Student: What is the target, and where does the binder sit on it?

Tutor: It is a TonB C-terminal domain-containing protein from Sphingomonas, possibly just one domain of it. The binder, a nanobody, is modelled against a mostly helical patch and its neighbouring loops.

Student: Here is the target sequence: MDWTTLPDLPYRTAPQMTPAMHDWARGQVRARKCRARRLVDGRPAVRVEVAVLVHSEDGVRATIPRAIGCPSIEQYAAGLVAGFSRNNLTQRTAAPGAAWYRATVTFAWRQ

And here is the starting nanobody: QVQLQESGGGLVQAGGSLRLSCAASGNSVSNYIMGWYRQAPGKEREFVAAIFFRDRTMYADSVKGRFTISRDNAKNTVYLQMNSLKPEDTAVYYCASIDKDYWGQGTQVTVSS

The two are predicted to dock like this:
């Protein structure tokens, strides 16, 4: 998978992150299951890219997280993206078959 | 919009079992990422379990192997089966739609030693 060439997943409505999602990721970092980076504003964060296979006729077929050394957060992000994309994509392909897209989930919290 | 109501809490001896139910109304539980959280007095609310699209599950380490989240779409209900209960499992347990931030009112679980 060449992540640098994946087009962004075309959400109809931008998904909303909830406090529960951010708090969960904070818990994983506190448990030393992942290392957070710092955003420009100083908040700790974990960013996960998720590859999404979309069929022209029946929508999302698969979500595959990019490995970042944090298996639990990777799987959680993939599960979130599957939910975010449910009945929430603009259809852009005219050709039959499937295409891969990139969705990004950023978990961020205050210390 | 969905309304969530927990039930099944109570007093149980250590080593015992309890099943919590989260009845939903107003929408189907299959449309949400559902989860259980708990809060003991003087502590932050903590994640317990989640059930994702296609019924993939995740658990907090402290409950893994002892607790099982499931859902029954026909009854529009999410469950938490709690086995091998310990005094440290004592808390108010909340059902939530993680992706939409809807919460129930909670049910008390008390595990006596």

How should I read the comparisons?

Tutor: Structures and outcomes alike are computed from models of the interface, not measured. Each variant is compared with the parent sequence, the best design so far. Numbering runs sequentially along each chain, without an antibody scheme.

Student: What does I to E at position 98 do, in the binder's CDR3?

Tutor: The backbone of I98 hydrogen-bonds to target T18. The predicted effect is strongly negative, and the variant has no reliable placement. Glutamate could make the same backbone bond, so the likely problem is a charge near the target's hydrophobic M21 and Y76.

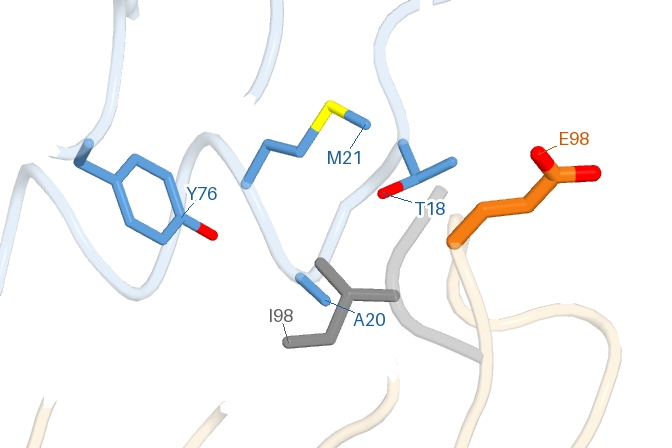
I to E at position 98 on the parent's pose, with the old side chain gray, the new one orange, and target T18, A20, M21 and Y76 blue. The close-ups each come from a single predicted structure, whose polar contacts are dashed; the discussion ignores those that don't recur across predictions.

Student: And S to Y at position 30, in CDR1?

Tutor: S30 makes a backbone hydrogen bond to target R86. The modelled interface improves, and this becomes the parent sequence. Y30 keeps the same bond, so the contacts don't explain the gain.

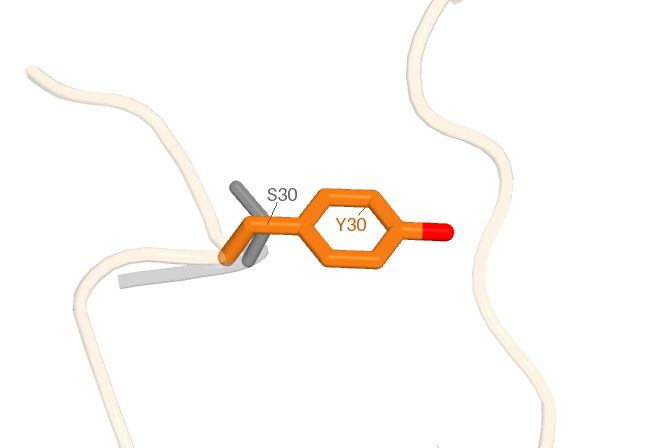
S to Y at position 30, with no target residue near enough to draw.

Student: What about Y to D at position 30?

Tutor: Y30 holds target R86 through its backbone. The variant is a better predicted binder, so D30 is carried forward. The backbone bond persists, and a negative charge near the arginine plausibly adds attraction.

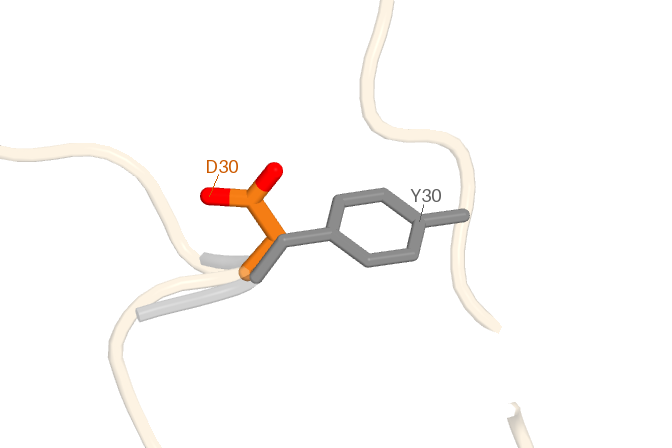
Y to D at position 30, with no target residue within drawing range.

Student: In CDR2, how does R to N at position 54 fare?

Tutor: R54 only grazes target V60. The modelled interface deteriorates sharply, leaving no dependable pose. So faint a contact can't explain that, though asparagine might alter the loop's preferred shape.

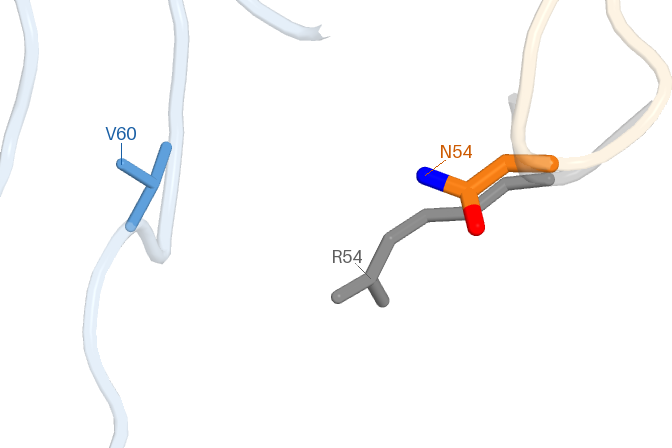
R to N at position 54, beside target V60.

Student: What happens with F to Y at position 52?

Tutor: F52, also in CDR2, rests against target Y76 and G79. The predicted effect is strongly negative, with no trustworthy placement. Glycine lets a ring lie close to a helix, which may leave no room or polar partner for an added hydroxyl.

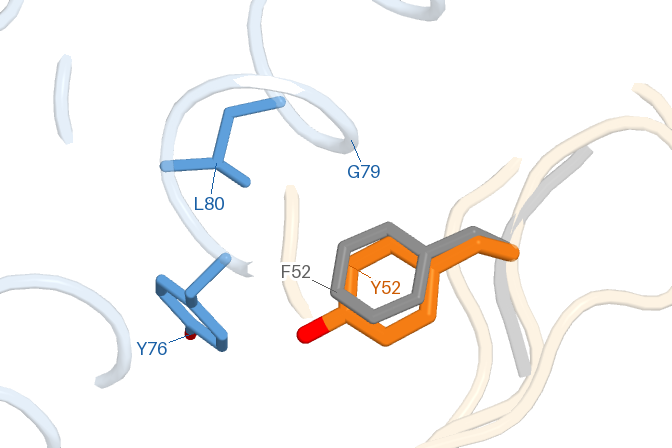
F to Y at position 52 on the parent's pose, with target Y76, G79 and L80.

Student: And M to F at position 58, in the framework?

Tutor: M58 nestles among target W24, S72, Q75 and Y76. This is a much poorer predicted binder, and its pose is uncertain. Flexible methionine probably fits a space that a rigid ring cannot.

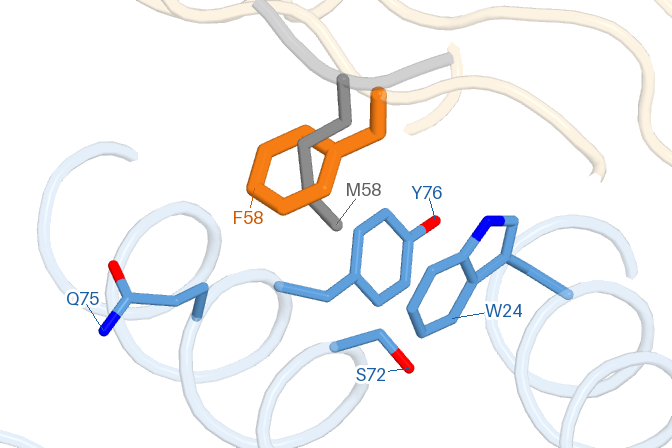
M to F at position 58, among target W24, S72, Q75 and Y76.

Student: What does D to H at position 99 do?

Tutor: D99, in CDR3, brushes target Q16, T18 and M21. The modelled interface deteriorates greatly, and no convincing pose emerges. Those light contacts offer little explanation, but aspartate's small size or charge may support the loop.

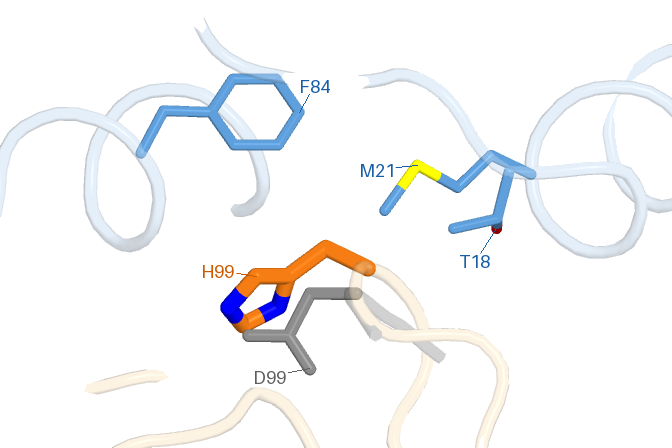
D to H at position 99, with target T18, M21 and F84.

Student: And D to R at position 99?

Tutor: D99 again starts in light contact with target Q16, T18 and M21. The predicted effect is strongly negative, with no reliable placement. Arginine, like histidine, adds bulk and removes the negative charge, and either change could be responsible.

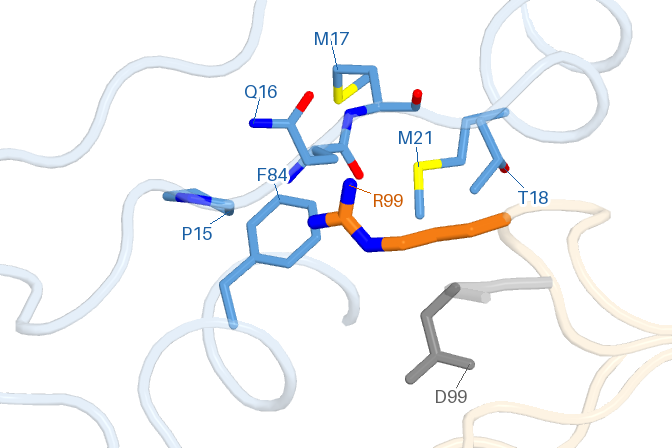
D to R at position 99 on the parent's pose, with target residues including Q16, T18, M21 and F84.

Student: How about R to Q at position 56, in CDR2?

Tutor: R56 hydrogen-bonds to both the backbone and side chain of target Q75. The predicted effect is about neutral, and the parent sequence stays. Q56 makes no lasting contact, suggesting those bonds bring little net benefit, perhaps because water competes for them.

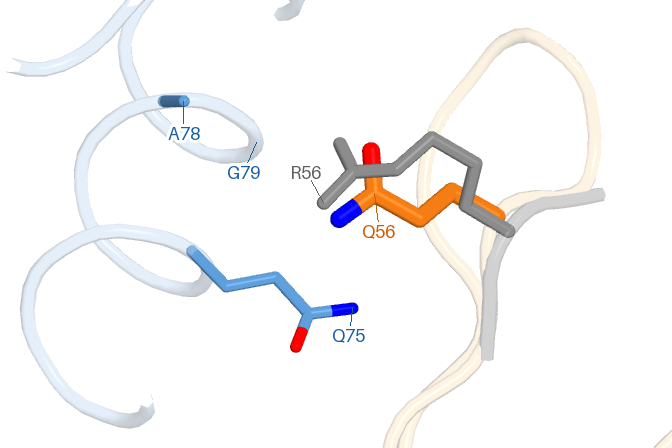
R to Q at position 56, with target Q75, A78 and G79.

Student: What follows from D to W at position 101?

Tutor: D101, in CDR3, lies against target T18. The variant is a far poorer predicted binder and can't be placed with confidence. Tryptophan may crowd this edge of the site, or the aspartate itself may be needed.

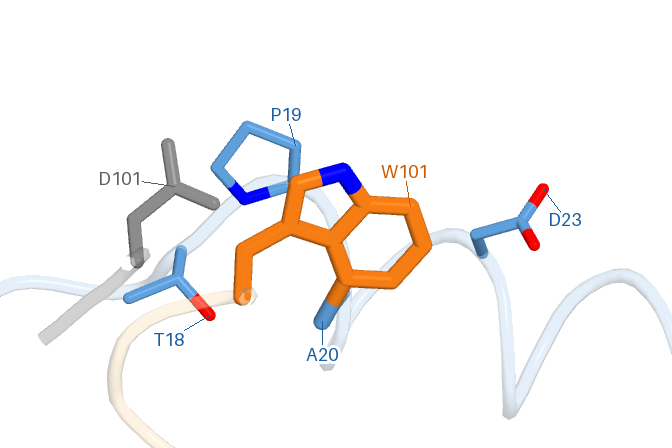
D to W at position 101, with target T18, P19, A20 and D23.

Student: And R to S at position 56?

Tutor: R56 has its hydrogen bonds to target Q75. The modelled interface fares about the same, so arginine remains. S56 has no consistent partner, which suggests a long, charged side chain is dispensable here.

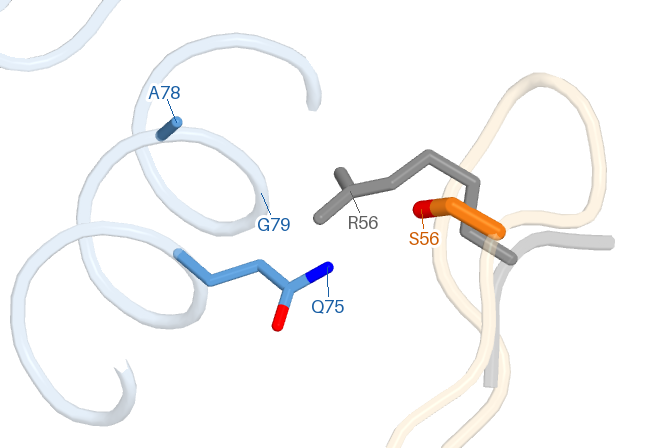
R to S at position 56, with target Q75, A78 and G79.

Student: What about D to T at position 101?

Tutor: D101 leans on target T18. The predicted effect is strongly negative, and the pose is unresolved. Since small threonine suffers as tryptophan does, losing the carboxylate is a likelier cause than bulk alone.

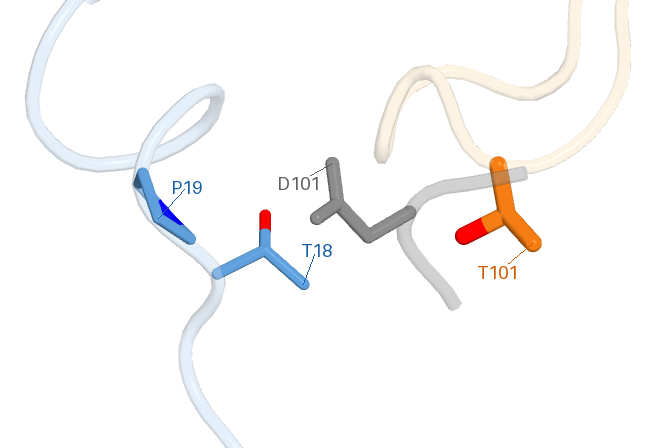
D to T at position 101, with target T18 and P19.

Student: In CDR1, what does N to D at position 31 do?

Tutor: In the current parent sequence, N31 just skims target R86. The modelled interface improves, and D31 is kept alongside D30. Its contact stays light, but it adds negative charge with almost no change in shape, so attraction to the arginine is the likely reason.

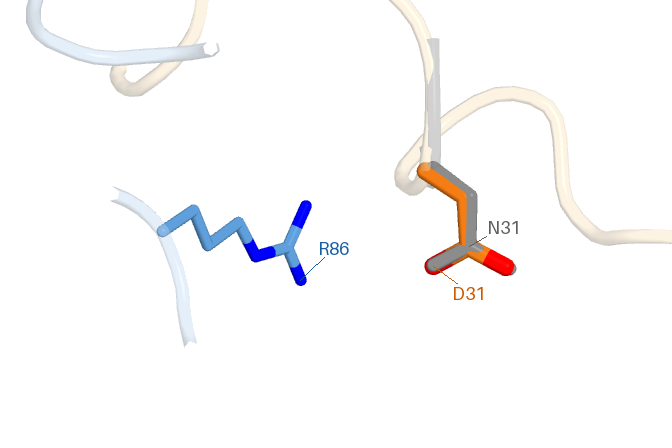
N to D at position 31, beside target R86.

Student: On this parent sequence, how does F to Y at position 52 fare?

Tutor: F52 still sits against target Y76 and G79. Once more the variant is a much poorer predicted binder without a dependable pose. The change in CDR1 apparently does nothing to accommodate the hydroxyl.

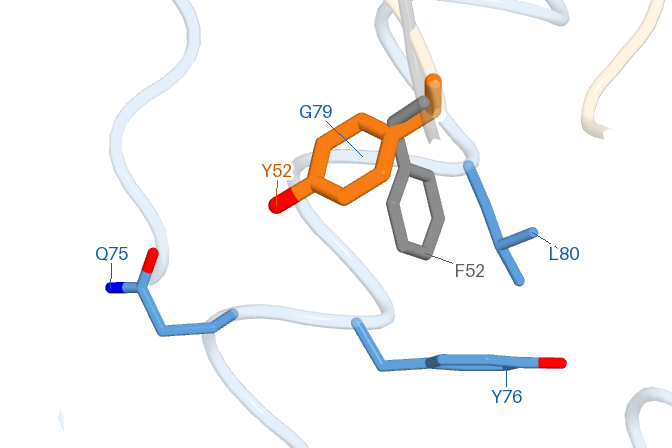
F to Y at position 52 on the parent's pose, with target Q75, Y76, G79 and L80.

Student: And I to L at position 98?

Tutor: I98 bonds through its backbone to target T18 and presses against target M21. The modelled interface deteriorates severely. L98 instead meets target W24 and Y76, with a backbone hydrogen bond to the latter, while binder D99 takes over the bond to T18. Binder R56 gains bonds to target T63 and loses its bond to the backbone of target Q75. Simply moving a side-chain branch seems to shift how the nanobody sits.

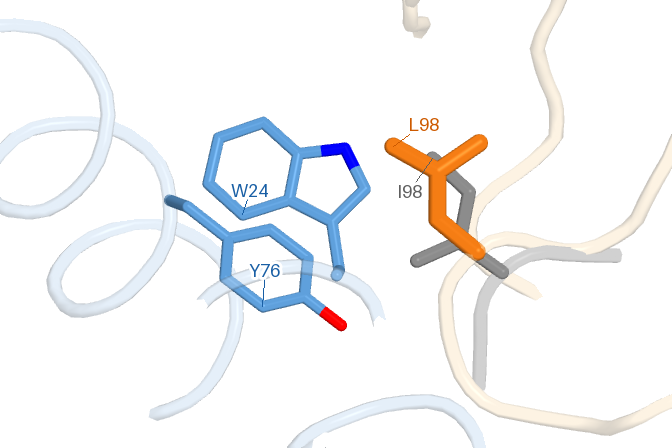
I to L at position 98, with the parent laid onto the new pose beside target W24 and Y76.

Student: What happens with D to T at position 31?

Tutor: D31 touches target R86 only lightly. The predicted effect is strongly negative. T31 has no persistent contact, and the lost charge probably matters, since electrostatic attraction doesn't require tight packing.

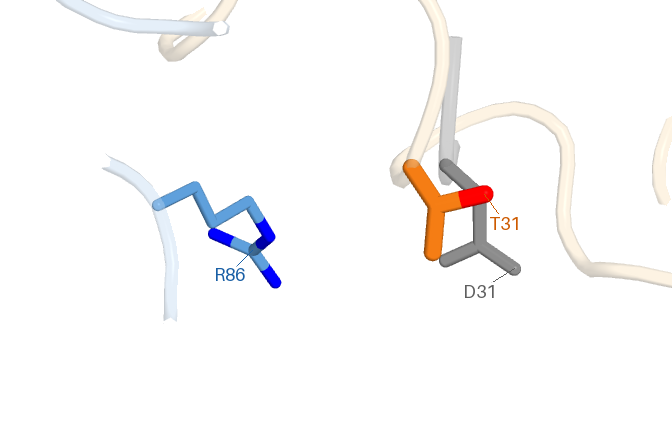
D to T at position 31, beside target R86.

Student: How about R to Y at position 56?

Tutor: R56 bonds to the backbone and side chain of target Q75. The variant is a comparable predicted binder and isn't carried forward. Y56 also hydrogen-bonds to Q75, but glutamine and serine do as well without that bond, so the position appears tolerant.

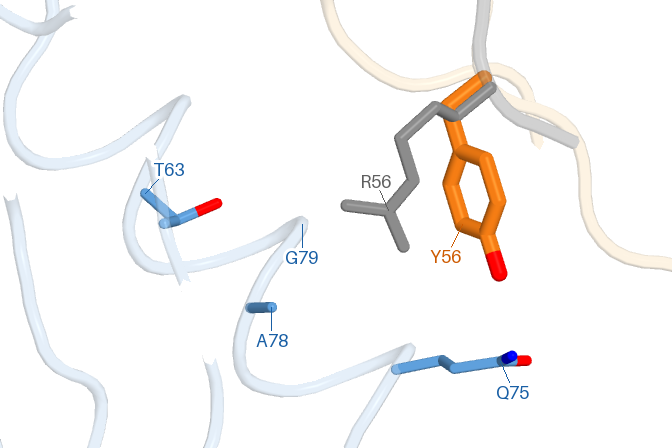
R to Y at position 56, with target T63, Q75, A78 and G79.

Student: And R to P at position 54?

Tutor: R54 now makes only glancing contact with target R61. The predicted effect is positive, and P54 joins the parent sequence. It has no steady partner itself, but binder F52 gains packing against target L80, while binder R56 loses its bond to the backbone of target Q75. Proline may hold CDR2 in a useful shape that the more flexible asparagine doesn't favor.

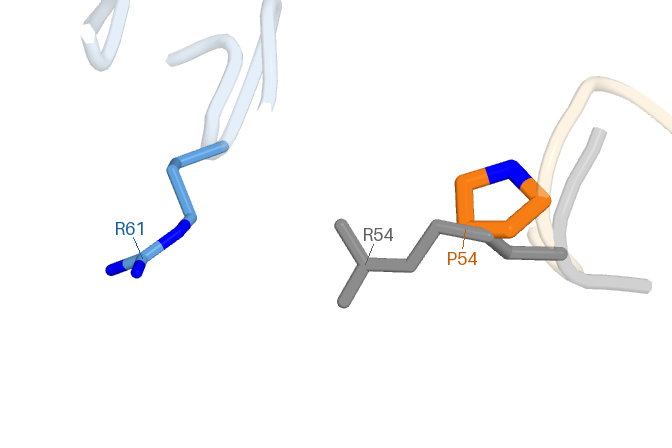
R to P at position 54, beside target R61.

Student: What does F to S at position 52 do?

Tutor: F52 now covers target Y76, G79 and L80. The modelled interface deteriorates greatly, with no credible pose. Serine probably leaves that nonpolar patch uncovered and, like tyrosine, brings a hydroxyl to it.

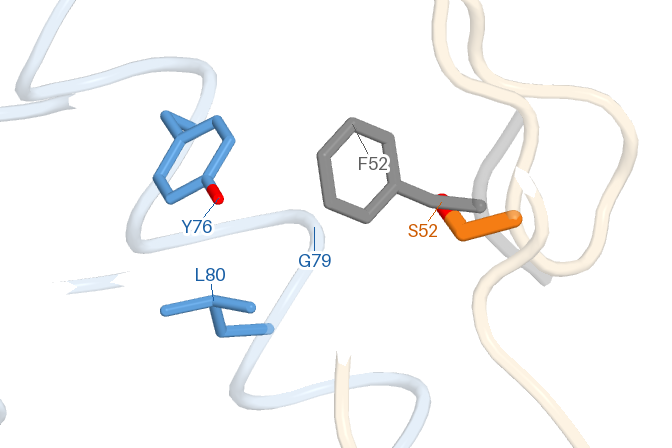
F to S at position 52 on the parent's pose, with target Y76, G79 and L80.

Student: Which design comes out best overall?

Tutor: It is this one: QVQLQESGGGLVQAGGSLRLSCAASGNSVDDYIMGWYRQAPGKEREFVAAIFFPDRTMYADSVKGRFTISRDNAKNTVYLQMNSLKPEDTAVYYCASIDKDYWGQGTQVTVSS

It carries three replacements relative to the start: S to D at position 30, N to D at position 31 and R to P at position 54. It is a far better predicted binder than the starting nanobody, with a confidently modelled interface in which both D30 and D31 form salt bridges to target R86.

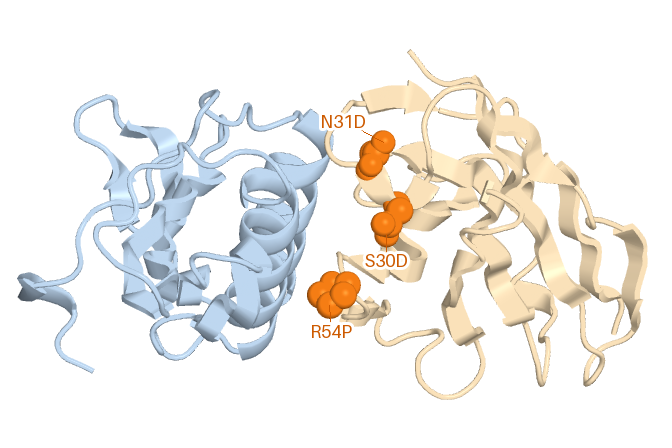
The whole final complex, with the target pale blue, the binder pale orange and the side chains that differ from the start as orange spheres.

Student: So what does this target want from a binder?

Tutor: The predictions favor a precisely shaped hydrophobic core: binder F52 on target Y76, G79 and L80, flexible M58 among target W24, S72, Q75 and Y76, and beta-branched I98 against target M21, with its backbone bonded to target T18. Binder I33, F47, F53 and D61 also meet target L80, W24, R86 and K33 respectively, though no variant tests them.

Around that core, they favor aspartates at binder positions 30 and 31 facing target R86, proline at 54, and the existing aspartates at 99 and 101. Position 56 accepts arginine, glutamine, serine or tyrosine about equally. They disfavor tyrosine or serine at 52, phenylalanine at 58, glutamate or even leucine at 98, asparagine at 54, and giving up the acidic side chain at 31, 99 or 101.